# Fitting a nanobody to a GCN5-related N-acetyltransferase

Let's begin with the surface our nanobody covers. The target is a GCN5-related N-acetyltransferase, and the site is made of its N-terminal loop, the helical stretch that follows, and another helix from later in the chain. All the structures and effects we discuss come from computation, and none has been measured in the laboratory.

Here is the target: MTQIEPKTADLVAHYAVLTKETMPELARTTHRHWPVKNDHCFQRIVLDTVCGGVWYDHLARPAYKHLTRAQALQAISLCSDIIDGTADLNALNKQSLVWRGKLS

And here is the starting nanobody: QVQLVESGGALVQPGGSLRLSCAASGFTVIYRLMSWYRQAPGKEREWVAAITFGGISTSYEDSVKGRFTISRDDARNTVYLQMNSLKPEDTAVYYCARFRSTGGIENYYWGQGTQVTVSS

Structure prediction before any mutation:
């Protein structure tokens, strides 16, 4: 009855802004050392990491319609960790590519 | 170490205003989803407002929309809750919260809370 937490849709919207707008802009300006720059690359890395594997093995398409509340919070937290450098985006990107058979 | 310290709670008359502050240490608030919650005596803690990176995306519990505004100050590493048109039903301890990612378990860092009392 009383809302205890922000709605999942609000959290997913926050995640979407981070990966589609914020992180690509940072990659072009203050975070030029990042190994990727495009929204779909950030989305891949974040969703794969949250899922612990290739995300489309875990989530129905499109992903943003199927994230649980916990997954959305984890995705937002991971974006924050990447931006402030406490998560290693290079390592996360490599792990995502390993899961996808594109690196050994 | 992550720490959240709320302040600014006071006794005010109905219709009054207060601004609450949440000073954070051990992390940078601008990059995080930050929330305010409140708890009245004998009730469950309830969500009030949230703010996301850059201050662009905010959300509010329906009963406070148009009266409360969440904001933050990057330079002070502080989150604010501006509360206008206060009502007796807003009486509660107000808590600042940050989502805590621990092995996929939903949890939060909490401050100690600050008491807001709206009474004539």
């Amino acid at each position: 009855m009383t809302q205890i937490e922000p709605k999942t849709a609000d959290l997913v919207a926050h995640y979407a802004v981070l990966t589609k707008e914020t992180m690509p802009e940072l990659a072009r300006t203050t975070h030029r050392h990042w190994p990727v720059k495009n929204d779909h690359c950030f989305q891949r890395i974040v969703l794969d990491t949250v899922c612990g594997g290739v995300w489309y093995d875990h989530l129905a398409r499109p992903a943003y319609k199927h994230l649980t509340r916990a997954q959305a919070l984890q995705a937002i937290s991971l974006c924050s960790d990447i931006i402030d450098g406490t998560a290693d985006l290079n390592a996360l990107n490599k792990q995502s590519l390993v899961w996808r058979g594109k690196l050994s | 170490q992550v720490q959240l310290v709320e302040s600014g709670g006071a006794l005010v008359q109905p219709g009054g205003s207060l601004r609450l502050s949440c000073a954070a240490s051990g992390f940078t608030v601008i990059y995080r989803l930050m929330s305010w919650y409140r708890q009245a005596p004998g009730k469950e803690r309830e969500w009030v407002a949230a703010i996301t990176f850059g201050g662009i995306s905010t959300s509010y519990e329906d009963s406070v929309k148009g009266r409360f505004t969440i904001s933050r100050d990057d330079a002070r590493n502080t989150v604010y809750l501006q509360m206008n048109s206060l009502k007796p039903e807003d009486t509660a301890v107000y808590y600042c919260a940050r989502f805590r990612s621990t092995g996929g378990i939903e949890n939060y860092y909490w401050g100690q809370g600050t008491q807001v009392t709206v009474s004539s």

Numbering runs sequentially along each chain, without an antibody scheme. At the outset, the binder's CDR1 lies on the later helix, from target Ile76 to Asp84. CDR2 meets target His14, Leu18 and Thr22, CDR3 reaches target Arg69, Leu73 and Ser77, and the framework holds the N-terminal loop. Each mutant is made from the best design so far, which we call the baseline, and compared with it.

## Tyr31Arg + Phe53Tyr

With Tyr31Arg + Phe53Tyr, predicted affinity falls sharply. In the baseline, binder Tyr31 in CDR1 rests against target Ile83 and Asp84 and makes a backbone hydrogen bond with Ser80, while binder Phe53 in CDR2 covers target Leu18 and Thr22. The mutant cannot be placed reliably on the target. Both changes add polarity beside hydrophobic side chains, which may be the trouble, but we cannot separate their effects.

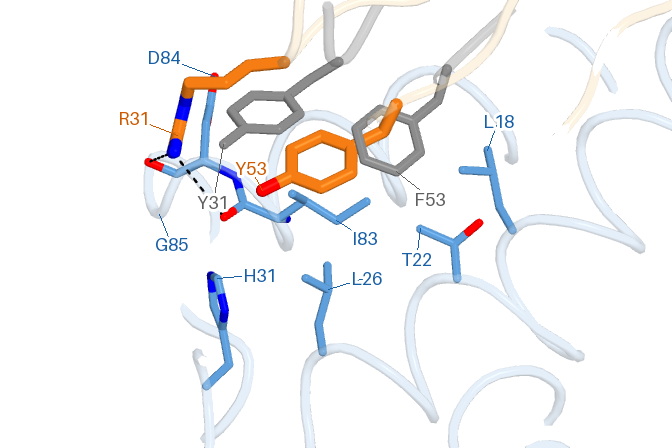
Tyr31Arg + Phe53Tyr near target Leu18, Thr22, Ile83 and Asp84, with old side chains in gray, new ones in orange and target residues in blue. Here and below, any dashes link polar atoms that lie close in one sampled model; the text goes by what most predictions agree on, which may be fewer bonds.

## Phe53Asp

Now take Phe53Asp, and predicted affinity rises. The aspartate gives up the ring's contact with target Leu18, but lies against Val17 and Thr22 and hydrogen-bonds to Thr22. Nearby, binder Ser57 gains a backbone hydrogen bond with target His14 and touches Val17. A short polar side chain plausibly suits the threonine hydroxyl and lets CDR2 settle against the helix. We carry Asp53 forward.

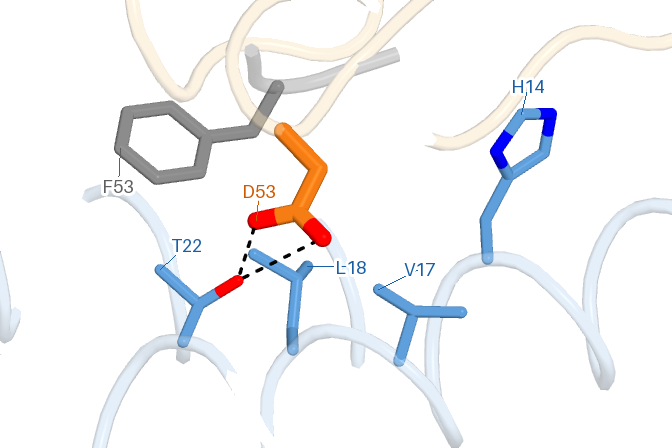
Phe53Asp with target His14, Val17, Leu18 and Thr22.

## Asp53Lys + Glu106Pro

The mutant Asp53Lys + Glu106Pro ranks far lower, and its binding mode is uncertain. Lysine replaces the partner of target Thr22 with a longer chain of opposite charge. In CDR3, proline removes a glutamate that touches target Leu73 and forms a salt bridge with Arg69, although it also sits near the like-charged Glu5. Either change could be responsible.

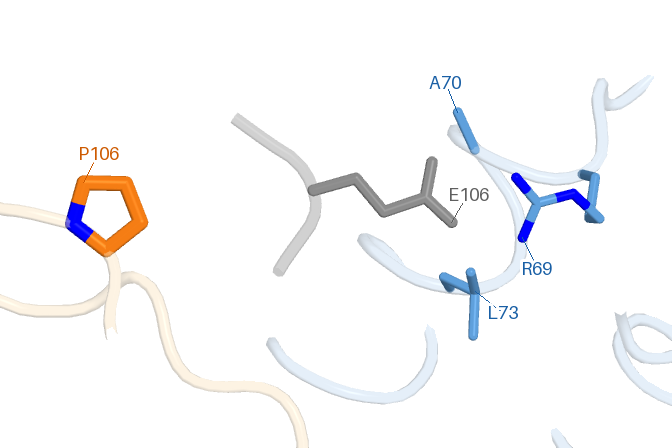
Glu106Pro, laid onto the baseline's pose, with target Arg69, Ala70 and Leu73.

## Ser59Arg

Ser59Arg alone brings a large decrease in predicted affinity. This CDR2 serine fits against target Asp10 and hydrogen-bonds to His14. You might expect arginine to pair with that aspartate, yet no dependable complex emerges. The likely reading is that there is too little room for so long a side chain.

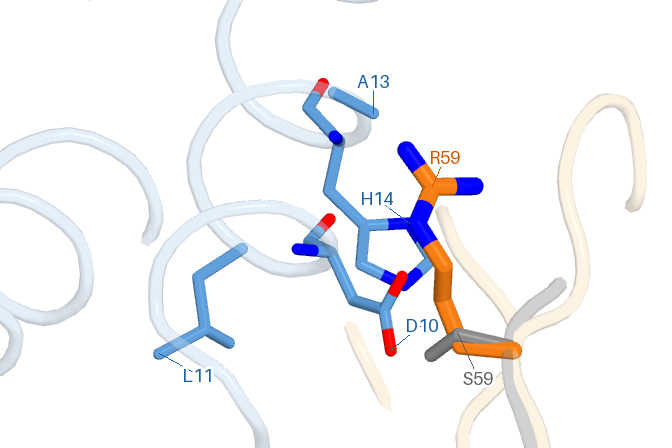
Ser59Arg, laid onto the baseline's pose, with target Asp10, Leu11, Ala13 and His14.

## Asp53Phe + Tyr108His

Predicted affinity decreases with Asp53Phe + Tyr108His. The restored phenylalanine touches target Thr22 and Leu26 but cannot supply the hydrogen bond. In CDR3, Tyr108 hydrogen-bonds to target Glu5 in this baseline, whereas histidine only grazes it, though binder Tyr37 gains packing there. The result agrees with the preference we saw for Asp53, and the histidine's share is unresolved.

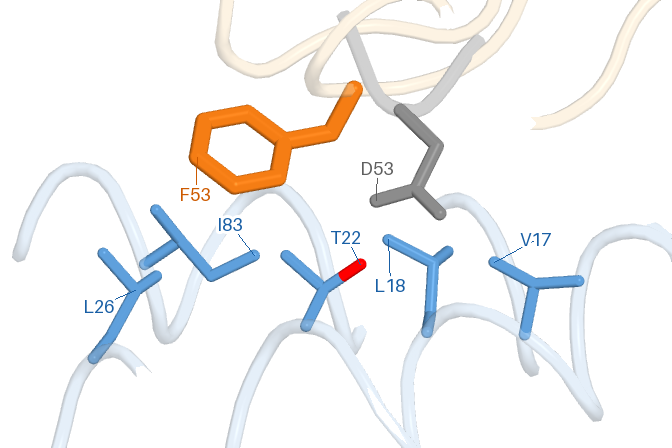
Asp53Phe with target Val17, Leu18, Thr22, Leu26 and Ile83.

## Met34Leu + Gly55Arg

With Met34Leu + Gly55Arg, predicted affinity increases greatly. Neither position, in CDR1 and CDR2 respectively, holds a lasting contact with the target before or after. What appears is packing between binder Ile56 and target Val17. An indirect effect on loop shape is possible, but the contacts do not explain so large a gain or tell us which change matters. Both join the baseline.

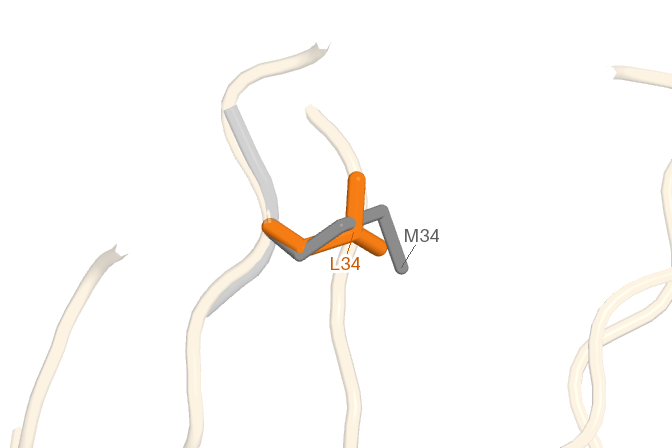
Met34Leu, with no target residue close enough to be drawn.

## Leu33Val

Leu33Val makes predicted affinity fall steeply. The CDR1 leucine leans on target Ile76, and with valine the nanobody finds no convincing placement. Valine is also hydrophobic, but it is shorter and branches nearer the backbone, so reach and shape seem to matter here.

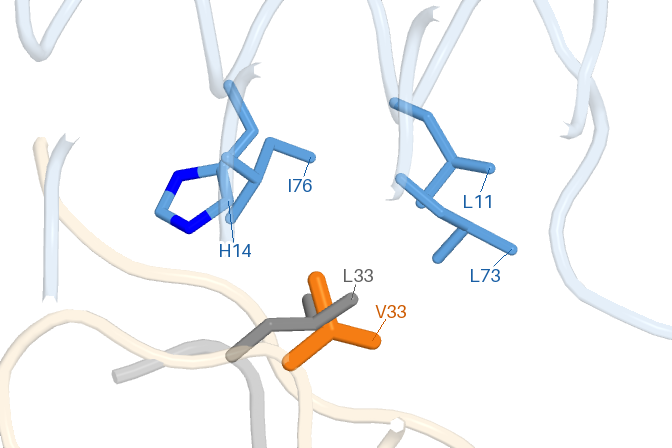
Leu33Val with target Leu11, His14, Leu73 and Ile76.

## Arg100Gln + Ser101Pro + Thr102Gly

In CDR3, Arg100Gln + Ser101Pro + Thr102Gly ranks higher. Binder Ser101 only brushes target Gln74, while the proline settles onto Ser77. Positions 100 and 102 make no persistent contact in either form. Elsewhere, binder Ser59 gains packing on target His14, and binder Glu106 loses its salt bridge with target Arg69. A rigid proline beside a flexible glycine may favor a useful turn, but the credit belongs to the set, and we keep all three changes.

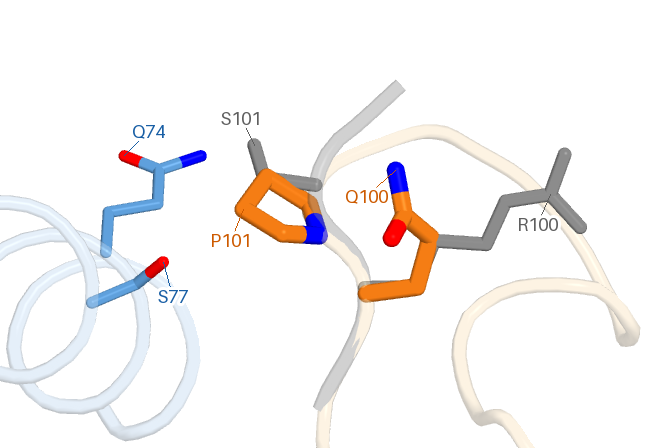
Arg100Gln + Ser101Pro with target Gln74 and Ser77.

## Thr52Ile

For Thr52Ile, the fall in predicted affinity is large. The CDR2 threonine lies against target His14 and Leu18 and hydrogen-bonds to the histidine. Isoleucine keeps the packing but has no hydroxyl, so the bond disappears. Binder Ser59 also loses its packing on His14, while framework Glu44 gains some on target Thr2. We can infer that His14 needs a polar partner here as well as cover.

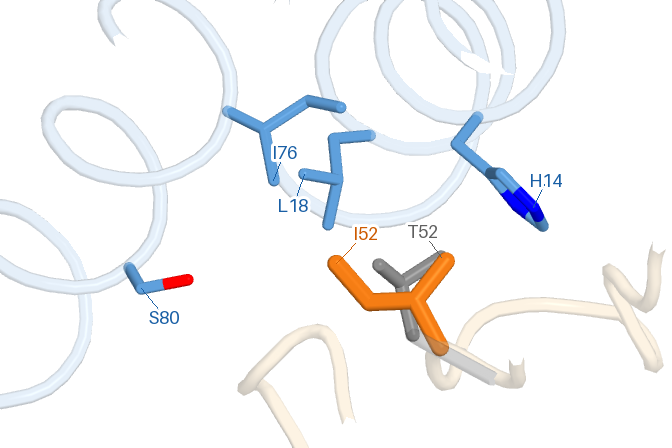
Thr52Ile with target His14, Leu18, Ile76 and Ser80.

## Arg32Tyr + Asp53Arg + Gly103Leu

Arg32Tyr + Asp53Arg + Gly103Leu ranks much lower and yields no trustworthy complex. Binder Arg32 lies over target Ser80 and forms salt bridges with Asp81 and Asp84, which a neutral tyrosine cannot reproduce. The mutant also reverses the charge facing target Thr22 and adds bulk at a CDR3 glycine with no regular contact. Losing the charge pairing is a plausible cause, though it is not tested alone.

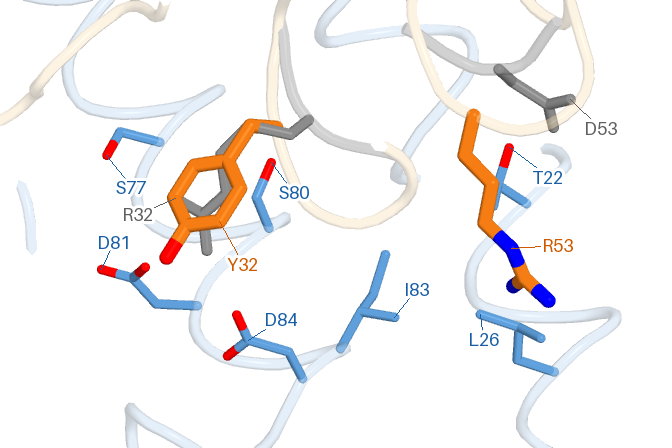
Arg32Tyr + Asp53Arg, laid onto the baseline's pose, with target Thr22, Ser80, Asp81 and Asp84.

## Thr52Ile + Thr58His + Phe99Trp

When we combine Thr52Ile + Thr58His + Phe99Trp, predicted affinity decreases sharply. Binder Ile52 again lacks the hydrogen bond to target His14, and His58 loses the threonine's faint touch on that residue. Binder Trp99 spreads from target Leu73 onto Gln74 and Ser77.

Meanwhile the nanobody shifts. Its Ala50 meets target Pro6, but its Tyr31 leaves Leu26, its Leu33 leaves Ile76, and its Arg45 loses a backbone hydrogen bond to Ile4. Thr52Ile is costly by itself, so we cannot judge the other changes.

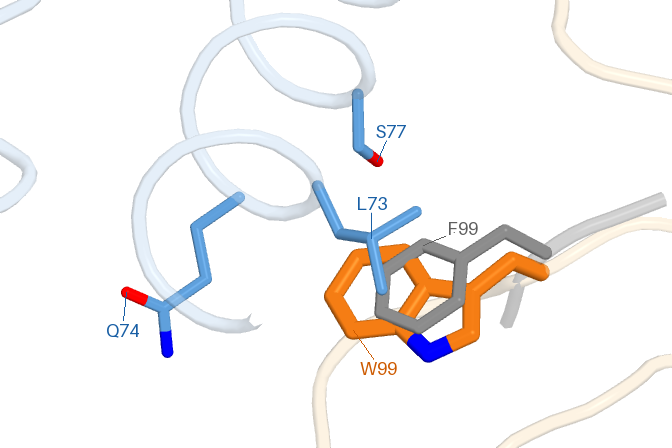
Phe99Trp with target Leu73, Gln74 and Ser77.

## Ala50His + Ile56Leu

The CDR2 pair Ala50His + Ile56Leu ranks far below the baseline. Alanine scarcely reaches target His14, and the new histidine both presses against it and hydrogen-bonds to it. But Leu56 loses the isoleucine's contact with target Val17, and the binder moves, breaking the hydrogen bonds from its Tyr37, Arg45 and Thr52 to target Glu5, Ile4 and His14, respectively. The new contact seems to come at the expense of the wider fit.

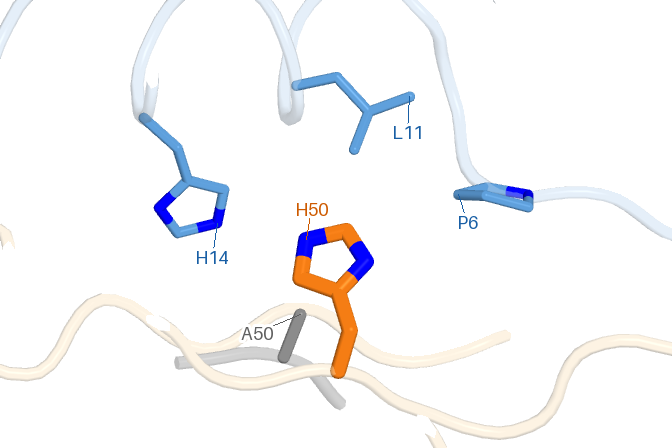
Ala50His with target Pro6, Leu11 and His14.

## Ser57Arg + Ser59Thr

Predicted affinity falls a long way with Ser57Arg + Ser59Thr. Binder Arg57 stretches across target Ala13, His14 and Val17, but lacks the serine's hydrogen bond to His14. Binder Thr59 preserves the contacts with target Asp10 and His14. Farther off, framework Arg45 and Glu46 lose their hold on target Ile4. The contacts point toward the change at position 57, although they do not prove it.

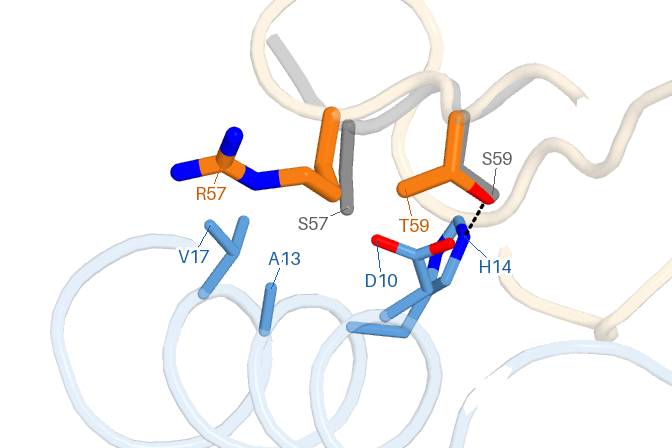
Ser57Arg + Ser59Thr with target Asp10, Ala13, His14 and Val17.

## Tyr108Thr

Tyr108Thr ranks lower. Tyrosine hydrogen-bonds to target Glu5, and threonine, despite its hydroxyl, appears too short to get there. Binder Trp47 gains packing and a backbone hydrogen bond with target Gln3, but binder Arg45 and Glu46 let go of target Ile4, and binder Ser59 loses packing on His14. Together with the earlier histidine mutant, this suggests that tyrosine's length is useful.

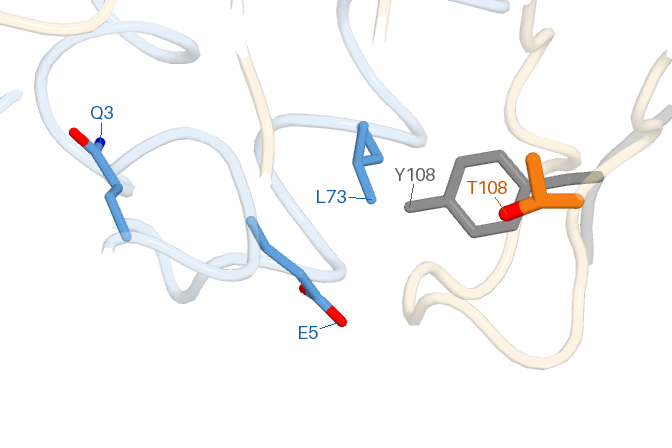
Tyr108Thr with target Gln3, Glu5 and Leu73.

## Ile105Trp

Put in Ile105Trp, and predicted affinity decreases greatly. Neither side chain at this CDR3 position stays in contact with the target. Even so, target Ile4 loses its backbone hydrogen bond with binder Arg45 and its packing with Glu46. The bulky ring may disturb the fit indirectly, but local contacts offer no explanation.

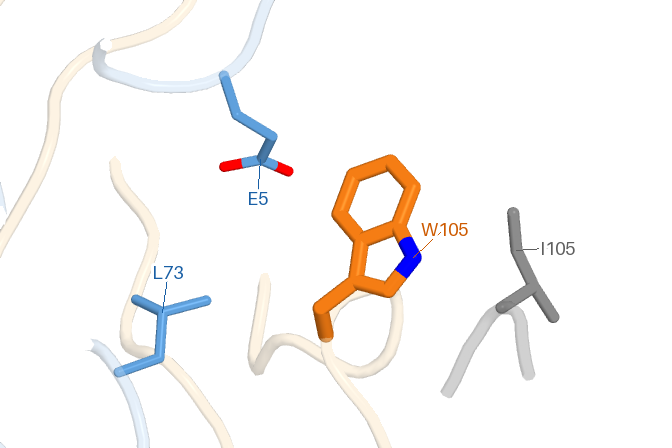
Ile105Trp, with the baseline binder laid onto the new pose, near target Glu5 and Leu73.

## Asp53Leu + Phe99Asn

Asp53Leu + Phe99Asn gives a steep fall in predicted affinity. Binder Leu53 abandons target Thr22 for His14, Val17 and Leu18, with a backbone hydrogen bond to His14. Binder Asn99 only skims target Glu5 and Leu73, where phenylalanine sits against the leucine.

The nanobody slides: its Tyr31 trades target Leu26 for His14 and Leu18, its Leu33 trades Ile76 for Leu11, and its Arg45 loses the bond to Ile4. Either original side chain, or both, may help keep the binder aligned.

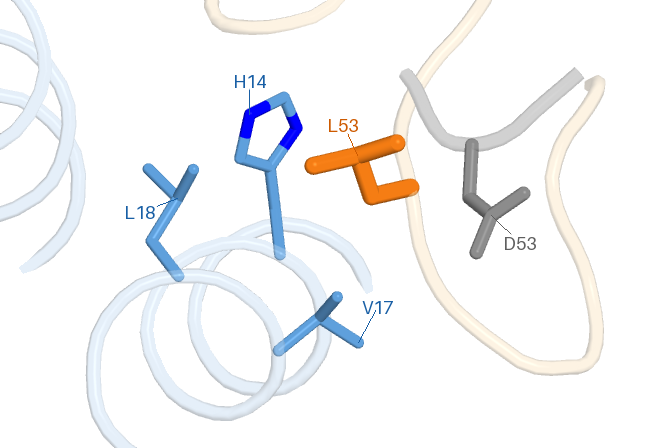
Asp53Leu, with the baseline binder laid onto the new pose, near target His14, Val17 and Leu18.

## Tyr31Glu

With Tyr31Glu, the design ranks far lower. In this baseline, the tyrosine lies against target Thr22, Leu26 and Ile83 and keeps its backbone hydrogen bond with Ser80. Glutamate leaves us without a credible bound arrangement, probably because a charged group is a poor substitute for a ring on this largely hydrophobic patch.

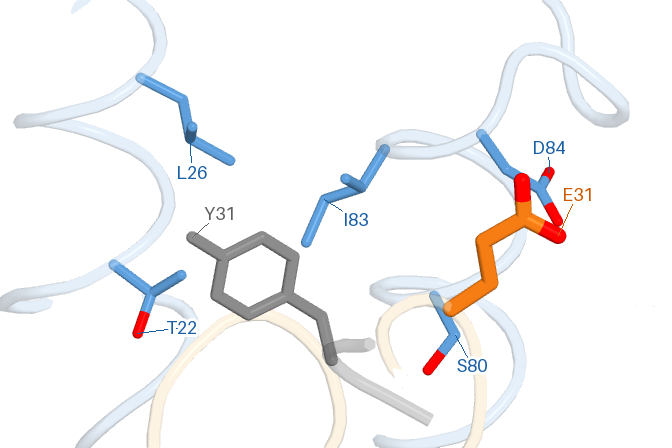
Tyr31Glu, laid onto the baseline's pose, with target Thr22, Leu26, Ser80, Ile83 and Asp84.

## Tyr31Arg + Ser57Ile

Predicted affinity decreases heavily for Tyr31Arg + Ser57Ile, and the binder's position is unresolved. Arginine takes the ring off that same patch, while isoleucine removes the hydroxyl from a residue that hydrogen-bonds to target His14. We cannot apportion the loss, but every mutant with a charge at binder position 31 ranks far lower.

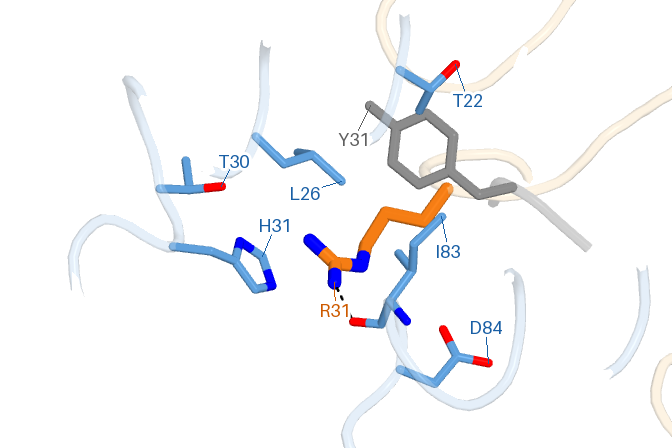
Tyr31Arg with target Thr22, Leu26, Thr30, His31, Ile83 and Asp84.

## Met34Leu + Phe53Asp + Gly55Arg + Arg100Gln + Ser101Pro + Thr102Gly

These six changes make up the best design overall, and its predicted affinity is far higher than that of the starting nanobody.

Here is its sequence: QVQLVESGGALVQPGGSLRLSCAASGFTVIYRLLSWYRQAPGKEREWVAAITDGRISTSYEDSVKGRFTISRDDARNTVYLQMNSLKPEDTAVYYCARFQPGGGIENYYWGQGTQVTVSS

Its interface is modelled with confidence, with the CDRs spanning the helices and the framework running along the N-terminal loop.

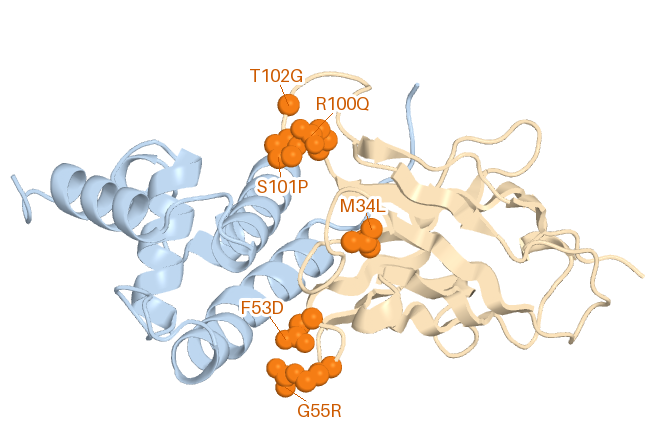
The whole final complex, with the target in pale blue, the binder in pale orange and the side chains that differ from the start as orange spheres.

## What this target wants from a binder

So what do the predictions favor? In CDR1, they favor aromatic Tyr31 on target Leu26 and Ile83, positive Arg32 beside target Asp81 and Asp84, and the full reach of Leu33 toward target Ile76. In CDR2, they favor small polar side chains: Thr52, Ser57 and Ser59 hydrogen-bonding to target His14, and Asp53 to target Thr22.

In CDR3, the preferred design puts Phe99 on target Leu73, Pro101 on target Ser77 and Tyr108 within bonding distance of target Glu5. Its framework pairs the backbones of Arg45 and Trp47 with target Ile4, Tyr37 with target Glu5, and Asp62 with target Lys7. Binder Leu34 and Arg55 are favored together, though neither makes a lasting contact.

The predictions argue against a charge at binder position 31, a shorter side chain at 33, a tryptophan at 105, and added bulk or lost hydroxyls around target His14. They favor a new contact only when the nanobody stays seated across the helices and the N-terminal loop.